# Side-chain substitutions in a nanobody against a bacterial Smr domain-containing protein

The target is a bacterial Smr domain-containing protein.

Target sequence: MNKYAQTPQATLDLHQHTQHQARAAVRAFLSESEHAGYNLVRIIVGRGIHSKEGPVLGDAVRALLRDADYEFRDAKIGEGAEGAIDVKL

Starting nanobody, numbered sequentially rather than by an antibody scheme: QVQLQESGGGLVQPGGSLRLSCAASGFTFSANFMYWVRQAPEKGLEWVSTIDPFSTEIYYKDSVKGRFTVSRDNAKNTLYLQMNSLKPEDAAQYYCARMIPGPQITLYRGQGTQVTVSS

The predicted pose of the binder on its target:
């Protein structure tokens, strides 16, 4: 598809975040990334295979992004079942 | 130069109160989410509170909710943490902080101010 879809300019890893921390971190991350002039950023929501928190965090992040009208898509990191969300700014 | 200068720490008895301040300069303070984090001896950095630029999204660690209040005065470029009903487990070096996005997130913080709670 987009051969020039580059490496995200910033990445937020929500590993070890509680749901409250994750919501706060995502809001701050998106705001700071927009001020930095970034166009593509990534949020890592967890390892889906053995992490119960990953699916919950992913759903919460997607809801937050939809409510704020961000354009995003799911992404896979490597060959594992790692969950990530790429956000266009 | 970006600078964050914390103050207001001290020694209090359990149940006491302290108000921490953080003077910010070198960036547009009024446009940034701000954090309070803390570190006790031989422990990692622990998140305490987050506040957005307009004080409309405010988050707390569960164990401090109801006892701590974060606030900001954008005209003075100052962040505050009112700490009431202090417990021994609240003793730590307290830092105000700002997130710097990049390939790896950096949490830029000041030198901190010490809070000691002893009976």

Every structure and binding outcome described here comes from computational prediction, not from experiment.

## The CDR3 and CDR1 loops

The first design makes the substitution P101W in CDR3, where Pro101 rests against the target's Phe29, Glu32 and Tyr38 and forms a backbone hydrogen bond to that tyrosine. It is predicted to bind far worse, so the starting nanobody remains the baseline, the best design so far. No reliable complex emerges, possibly because tryptophan's double ring is too large for the space proline occupies.

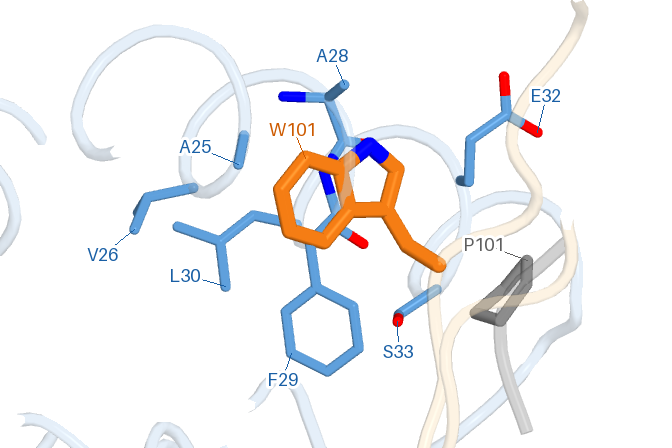
P101W overlaid on the baseline pose, with the old side chain in gray, the new one in orange and target residues, including Phe29, Glu32 and Ser33, in blue. Only one of the repeated predictions is pictured each time, with dashes for its possible hydrogen bonds; the text counts only contacts that most of the models share.

A31R replaces a CDR1 alanine that only grazes the target's Ser31 and His35. This design is expected to be a stronger binder and becomes the baseline. Arg31 brushes the same residues just as lightly, so the contacts do not explain the gain.

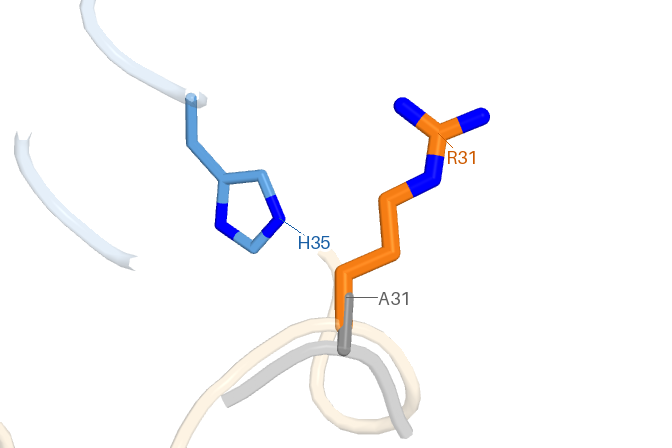
A31R beside the target's His35.

With Arg31 carried forward, G102L adds a side chain to the CDR3 glycine whose backbone hydrogen bonds to that of Thr11, in a target strand. Predicted binding is much weaker, and the model settles on no dependable pose. Glycine may be needed because it can approach the strand closely and adopt backbone angles that are difficult for leucine.

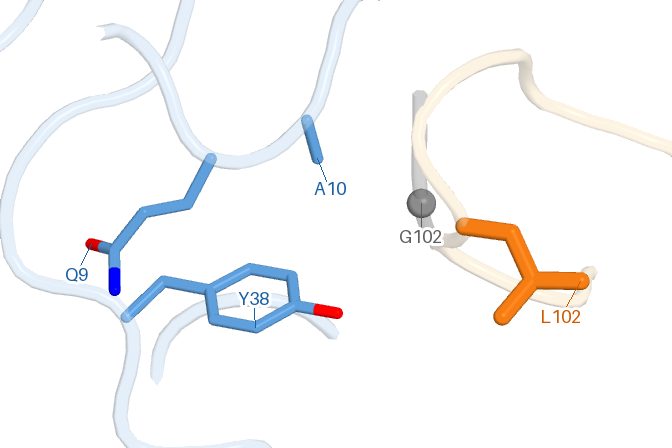
G102L near the target's Gln9, Ala10 and Tyr38.

F33A removes a CDR1 aromatic ring that lies across Arg27, Ala28 and Ser31 of the target helix; Phe33 also makes a backbone hydrogen bond to the target's Glu32. The substitution is predicted to weaken binding sharply, leaving the nanobody's placement uncertain. A methyl group probably cannot cover the surface that the ring buries.

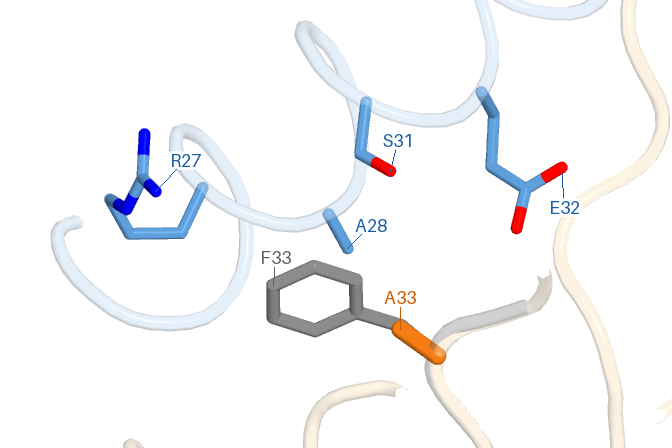
F33A overlaid on the baseline pose, with the target's Arg27, Ala28, Ser31 and Glu32.

## Along the target helix and the neighboring strand

In CDR3, R98N changes the arginine that forms a salt bridge with the target's Glu32. The result is expected to be a far weaker binder, and it has no trustworthy pose. Asparagine is shorter and neutral, so it likely lacks both the reach and the charge to pair with the glutamate.

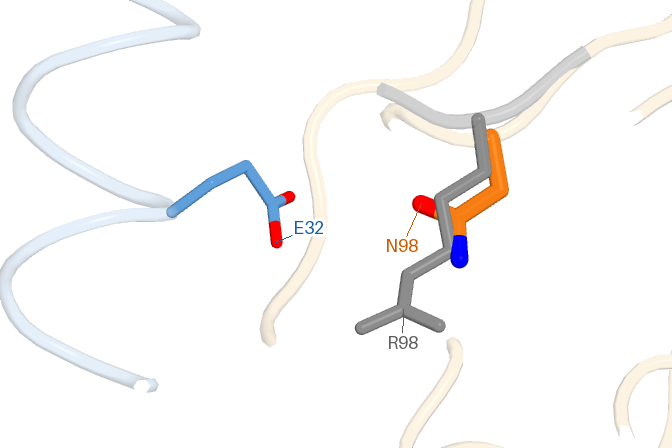
R98N overlaid on the baseline pose, opposite the target's Glu32.

Y59E puts an acidic residue in CDR2, where Tyr59 lies against the target's His20, Arg23 and Ala24. This design is predicted to bind much worse, with no well-defined complex. Glutamate could in principle pair with Arg23, but any such attraction apparently fails to make up for the broad face of the ring.

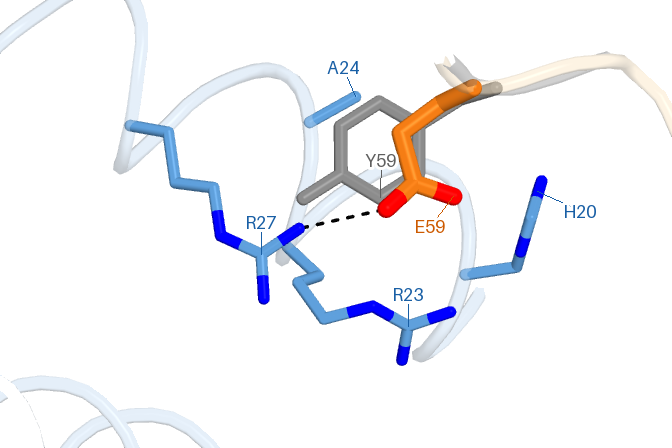
Y59E facing the target's His20, Arg23, Ala24 and Arg27.

Y59K brings the opposite charge to the same position, again replacing the ring that meets the target's His20, Arg23 and Ala24. Predicted binding falls steeply, and the pose is unresolved. Nearby target arginines may repel lysine, but since both charges fare badly, lost aromatic packing is the simpler explanation.

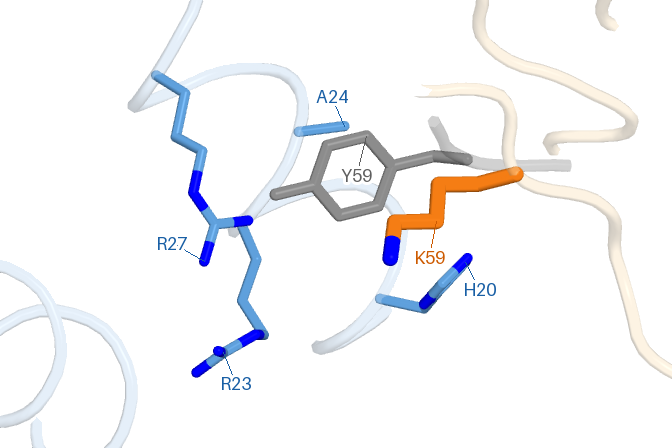
Y59K with the target's His20, Arg23, Ala24 and Arg27.

M99L exchanges one hydrophobic side chain for another in CDR3, where Met99 nestles against the target's Ala28 and Phe29. A much weaker binder is expected, and no convincing complex forms in the model. Methionine is slender and flexible, whereas leucine is branched and shorter, which suggests that shape matters here as well as hydrophobicity.

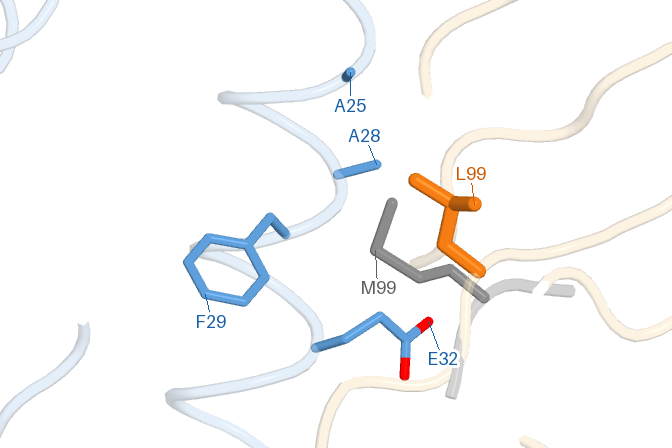
M99L among the target's Ala25, Ala28, Phe29 and Glu32.

Further along CDR3, I105Y replaces an isoleucine that touches Thr11 and Leu12 on the target strand and Phe29 on the helix. The substitution is predicted to weaken binding greatly. With no reliable pose to inspect, one plausible reason is that tyrosine crowds the place where strand and helix meet.

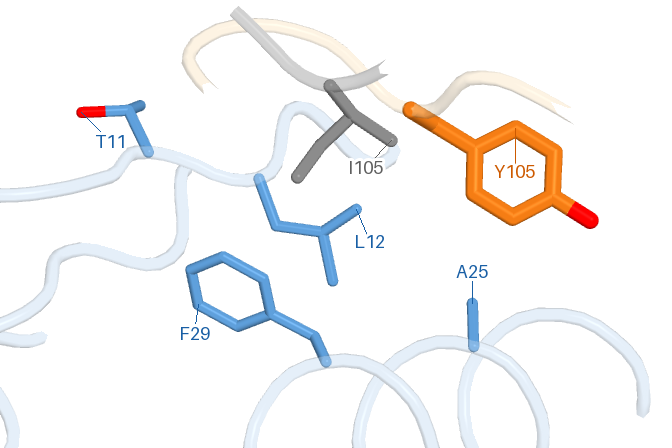
I105Y near the target's Thr11, Leu12, Ala25 and Phe29.

F33V places a branched aliphatic residue at the CDR1 position where phenylalanine covers the target's Arg27, Ala28 and Ser31. It is predicted to bind far worse and cannot be placed with confidence. Taken with the alanine result, this suggests that a small hydrophobic side chain is no substitute for the ring's reach and flat surface.

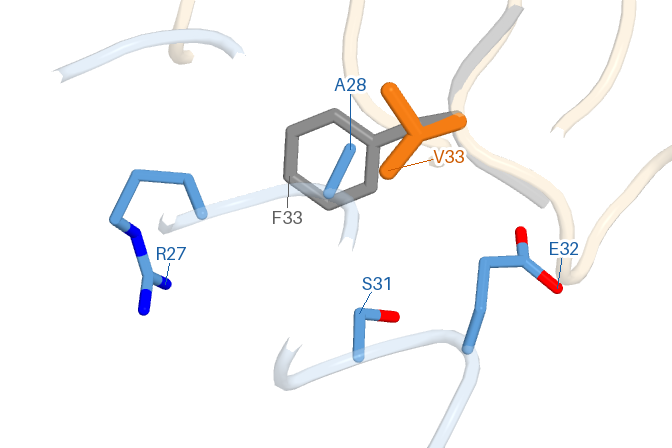
F33V overlaid on the baseline pose, beside the target's Arg27, Ala28, Ser31 and Glu32.

In CDR2, T50Y enlarges a threonine that sits against the target's Ala24. This design is expected to be a much weaker binder, and its binding mode is unclear. The short threonine and alanine probably let the two surfaces come close, leaving little room for a tyrosine.

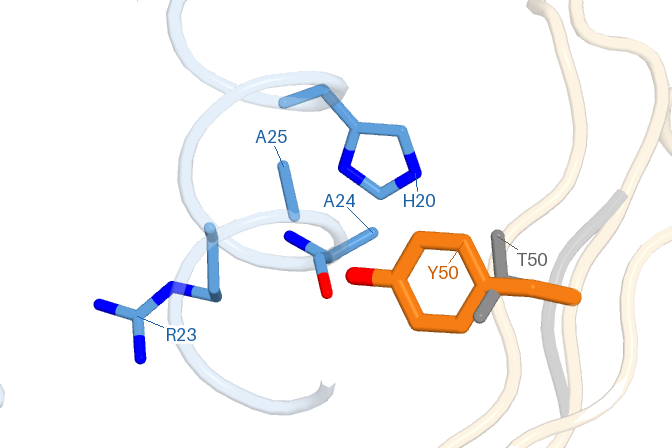
T50Y overlaid on the baseline pose, near the target's His20, Arg23, Ala24 and Ala25.

Y59R trades the CDR2 tyrosine over the target's His20, Arg23 and Ala24 for a long side chain with a flat, positively charged tip. Binding is predicted to be far weaker, again without a dependable pose. All three charged replacements fare poorly, consistent with a preference for a neutral aromatic ring. The baseline still carries only A31R.

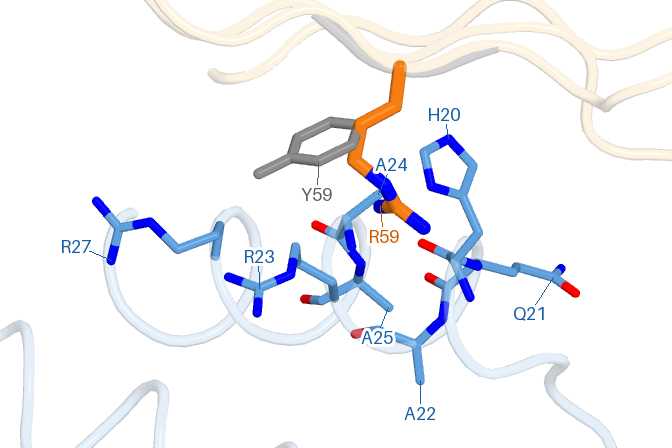
Y59R overlaid on the baseline pose, with target residues including His20, Arg23, Ala24 and Arg27.

## Around the target's Phe29 and Thr11

P101V replaces the CDR3 proline, which in this baseline touches the target's Phe29, Glu32, Ser33 and Tyr38 and makes a backbone hydrogen bond to Tyr38. The substitution is predicted to strengthen binding and joins A31R in the baseline. Val101 still meets Phe29, Glu32 and Tyr38 but gives up the Ser33 contact and the hydrogen bond. Packing is also lost between the binder's Asn32 and the target's Glu32, and between the binder's Tyr59 and the target's His20. These losses do not account for the improvement; perhaps valine fits a similar space while freeing the loop from proline's constraint.

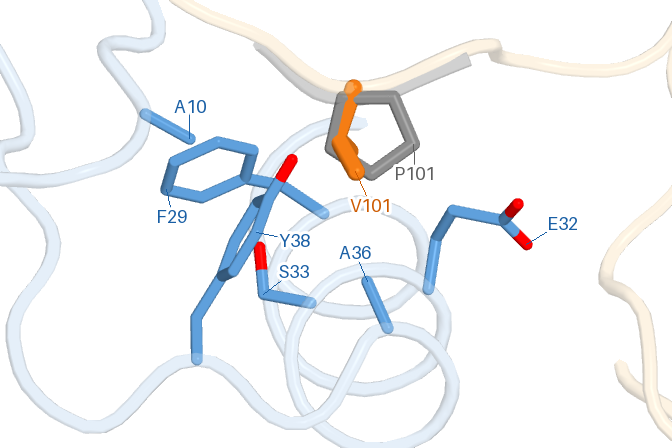
P101V among target residues including Phe29, Glu32, Ser33 and Tyr38.

I105A shortens the CDR3 side chain that contacts the target's Thr11, Leu12 and Phe29. This design is predicted to bind better, so the baseline becomes A31R+P101V+I105A. Ala105 keeps the contacts with Leu12 and Phe29 and now forms a backbone-to-backbone hydrogen bond with Thr11. The binder's Pro103 also gains a backbone hydrogen bond to Thr11, although its Glu57 loses packing against the target's Arg27. The smaller side chain likely lets CDR3 settle closer to the strand, where backbone groups can pair.

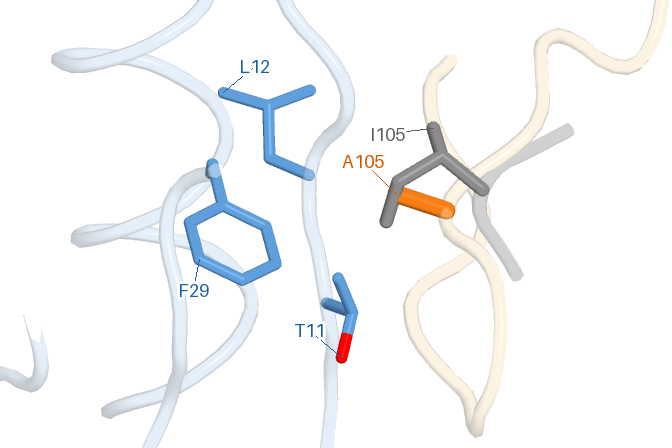
I105A beside the target's Thr11, Leu12 and Phe29.

F33A is now made in this baseline, where the CDR1 ring still spans the target's Arg27, Ala28 and Ser31. Once more, a far weaker binder is expected. Ala33 makes only glancing contact with Ala28, and the salt bridge from the binder's Glu57 to Arg27 disappears. Besides covering the helix, the ring may therefore hold that arginine in position for its partner.

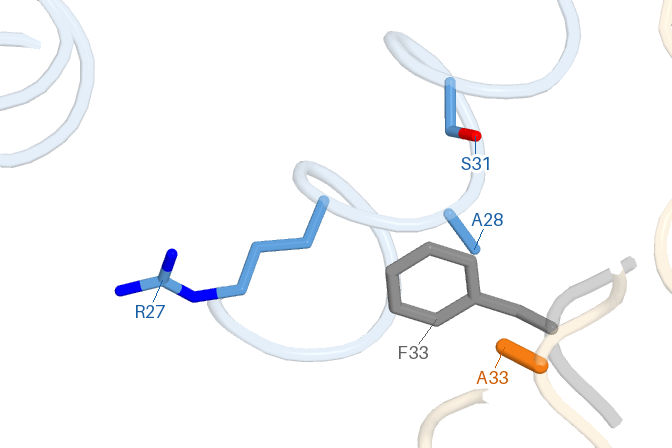
F33A facing the target's Arg27, Ala28 and Ser31.

V101W puts tryptophan where the CDR3 valine meets the target's Phe29, Glu32 and Tyr38. It is predicted to bind much worse and yields no credible complex, so Val101 stays. Tryptophan fares badly whether it replaces proline or valine, which points to a size limit at this site.

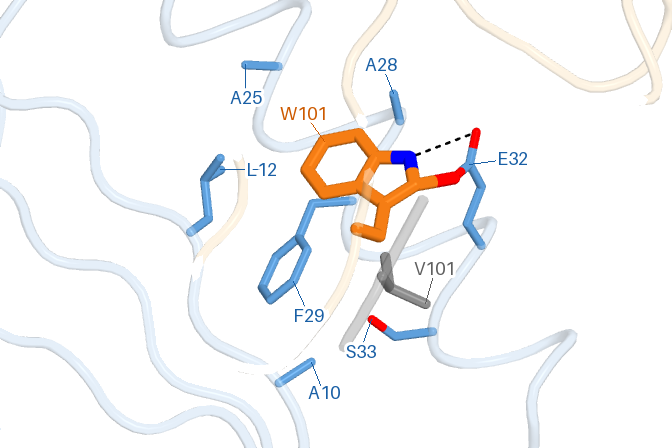
V101W with target residues including Leu12, Phe29, Glu32 and Ser33.

A105Y replaces the CDR3 alanine that pairs with the backbone of the target's Thr11 and touches Leu12 and Phe29. The substitution is predicted to weaken binding and is not kept. Tyr105 retains only the Leu12 contact, and both its hydrogen bond to Thr11 and the one Pro103 had gained are lost. Bulk here seems to push the loop off the strand, in keeping with alanine ranking above isoleucine and tyrosine losing to each.

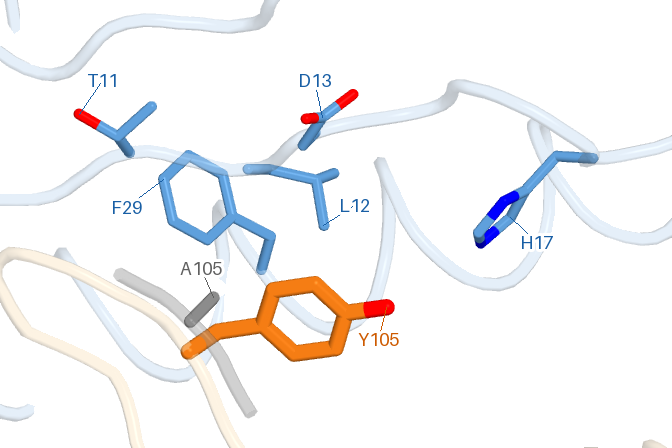
A105Y near the target's Thr11, Leu12, Asp13, His17 and Phe29.

## The whole interface

The best design overall is A31R+P101V+I105A. It is predicted to bind far better than the starting nanobody, and its interface is modelled with confidence.

Its sequence: QVQLQESGGGLVQPGGSLRLSCAASGFTFSRNFMYWVRQAPEKGLEWVSTIDPFSTEIYYKDSVKGRFTVSRDNAKNTLYLQMNSLKPEDAAQYYCARMIVGPQATLYRGQGTQVTVSS

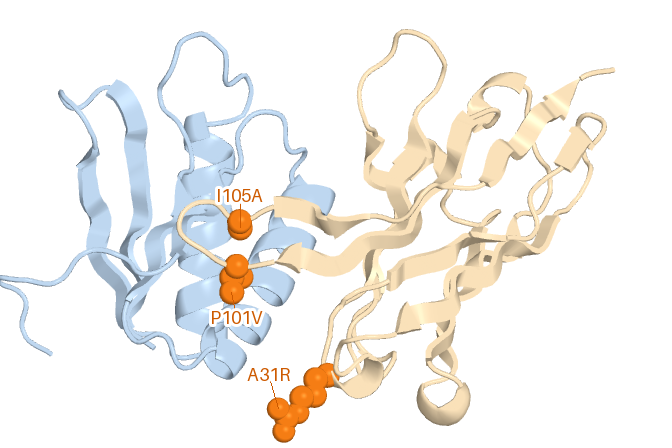
The whole final complex, with the target in pale blue, the binder in pale orange and the side chains that differ from the start as orange spheres.

Along the target helix, the predictions favor a binder with aromatic rings at Phe33 and Tyr59, a flexible Met99 against the target's Ala25, Ala28 and Phe29, and a small Thr50 opposite its Ala24. Salt bridges accompany this packing, from the binder's Arg98 to the target's Glu32 and from the binder's Glu57 to the target's Arg27, though Glu57 is never varied. At the edge of the interface, arginine is preferred to alanine at binder position 31, for reasons the contacts leave open.

Toward the target strand, the predictions favor compact CDR3 residues: valine at 101, glycine at 102 and alanine at 105, with the loop's backbone hydrogen bonding to the target's Thr11. They argue against bulky side chains at binder positions 50, 101, 102 and 105, a smaller residue at 33, a charge at 59, asparagine at 98 and even the seemingly mild change to leucine at 99.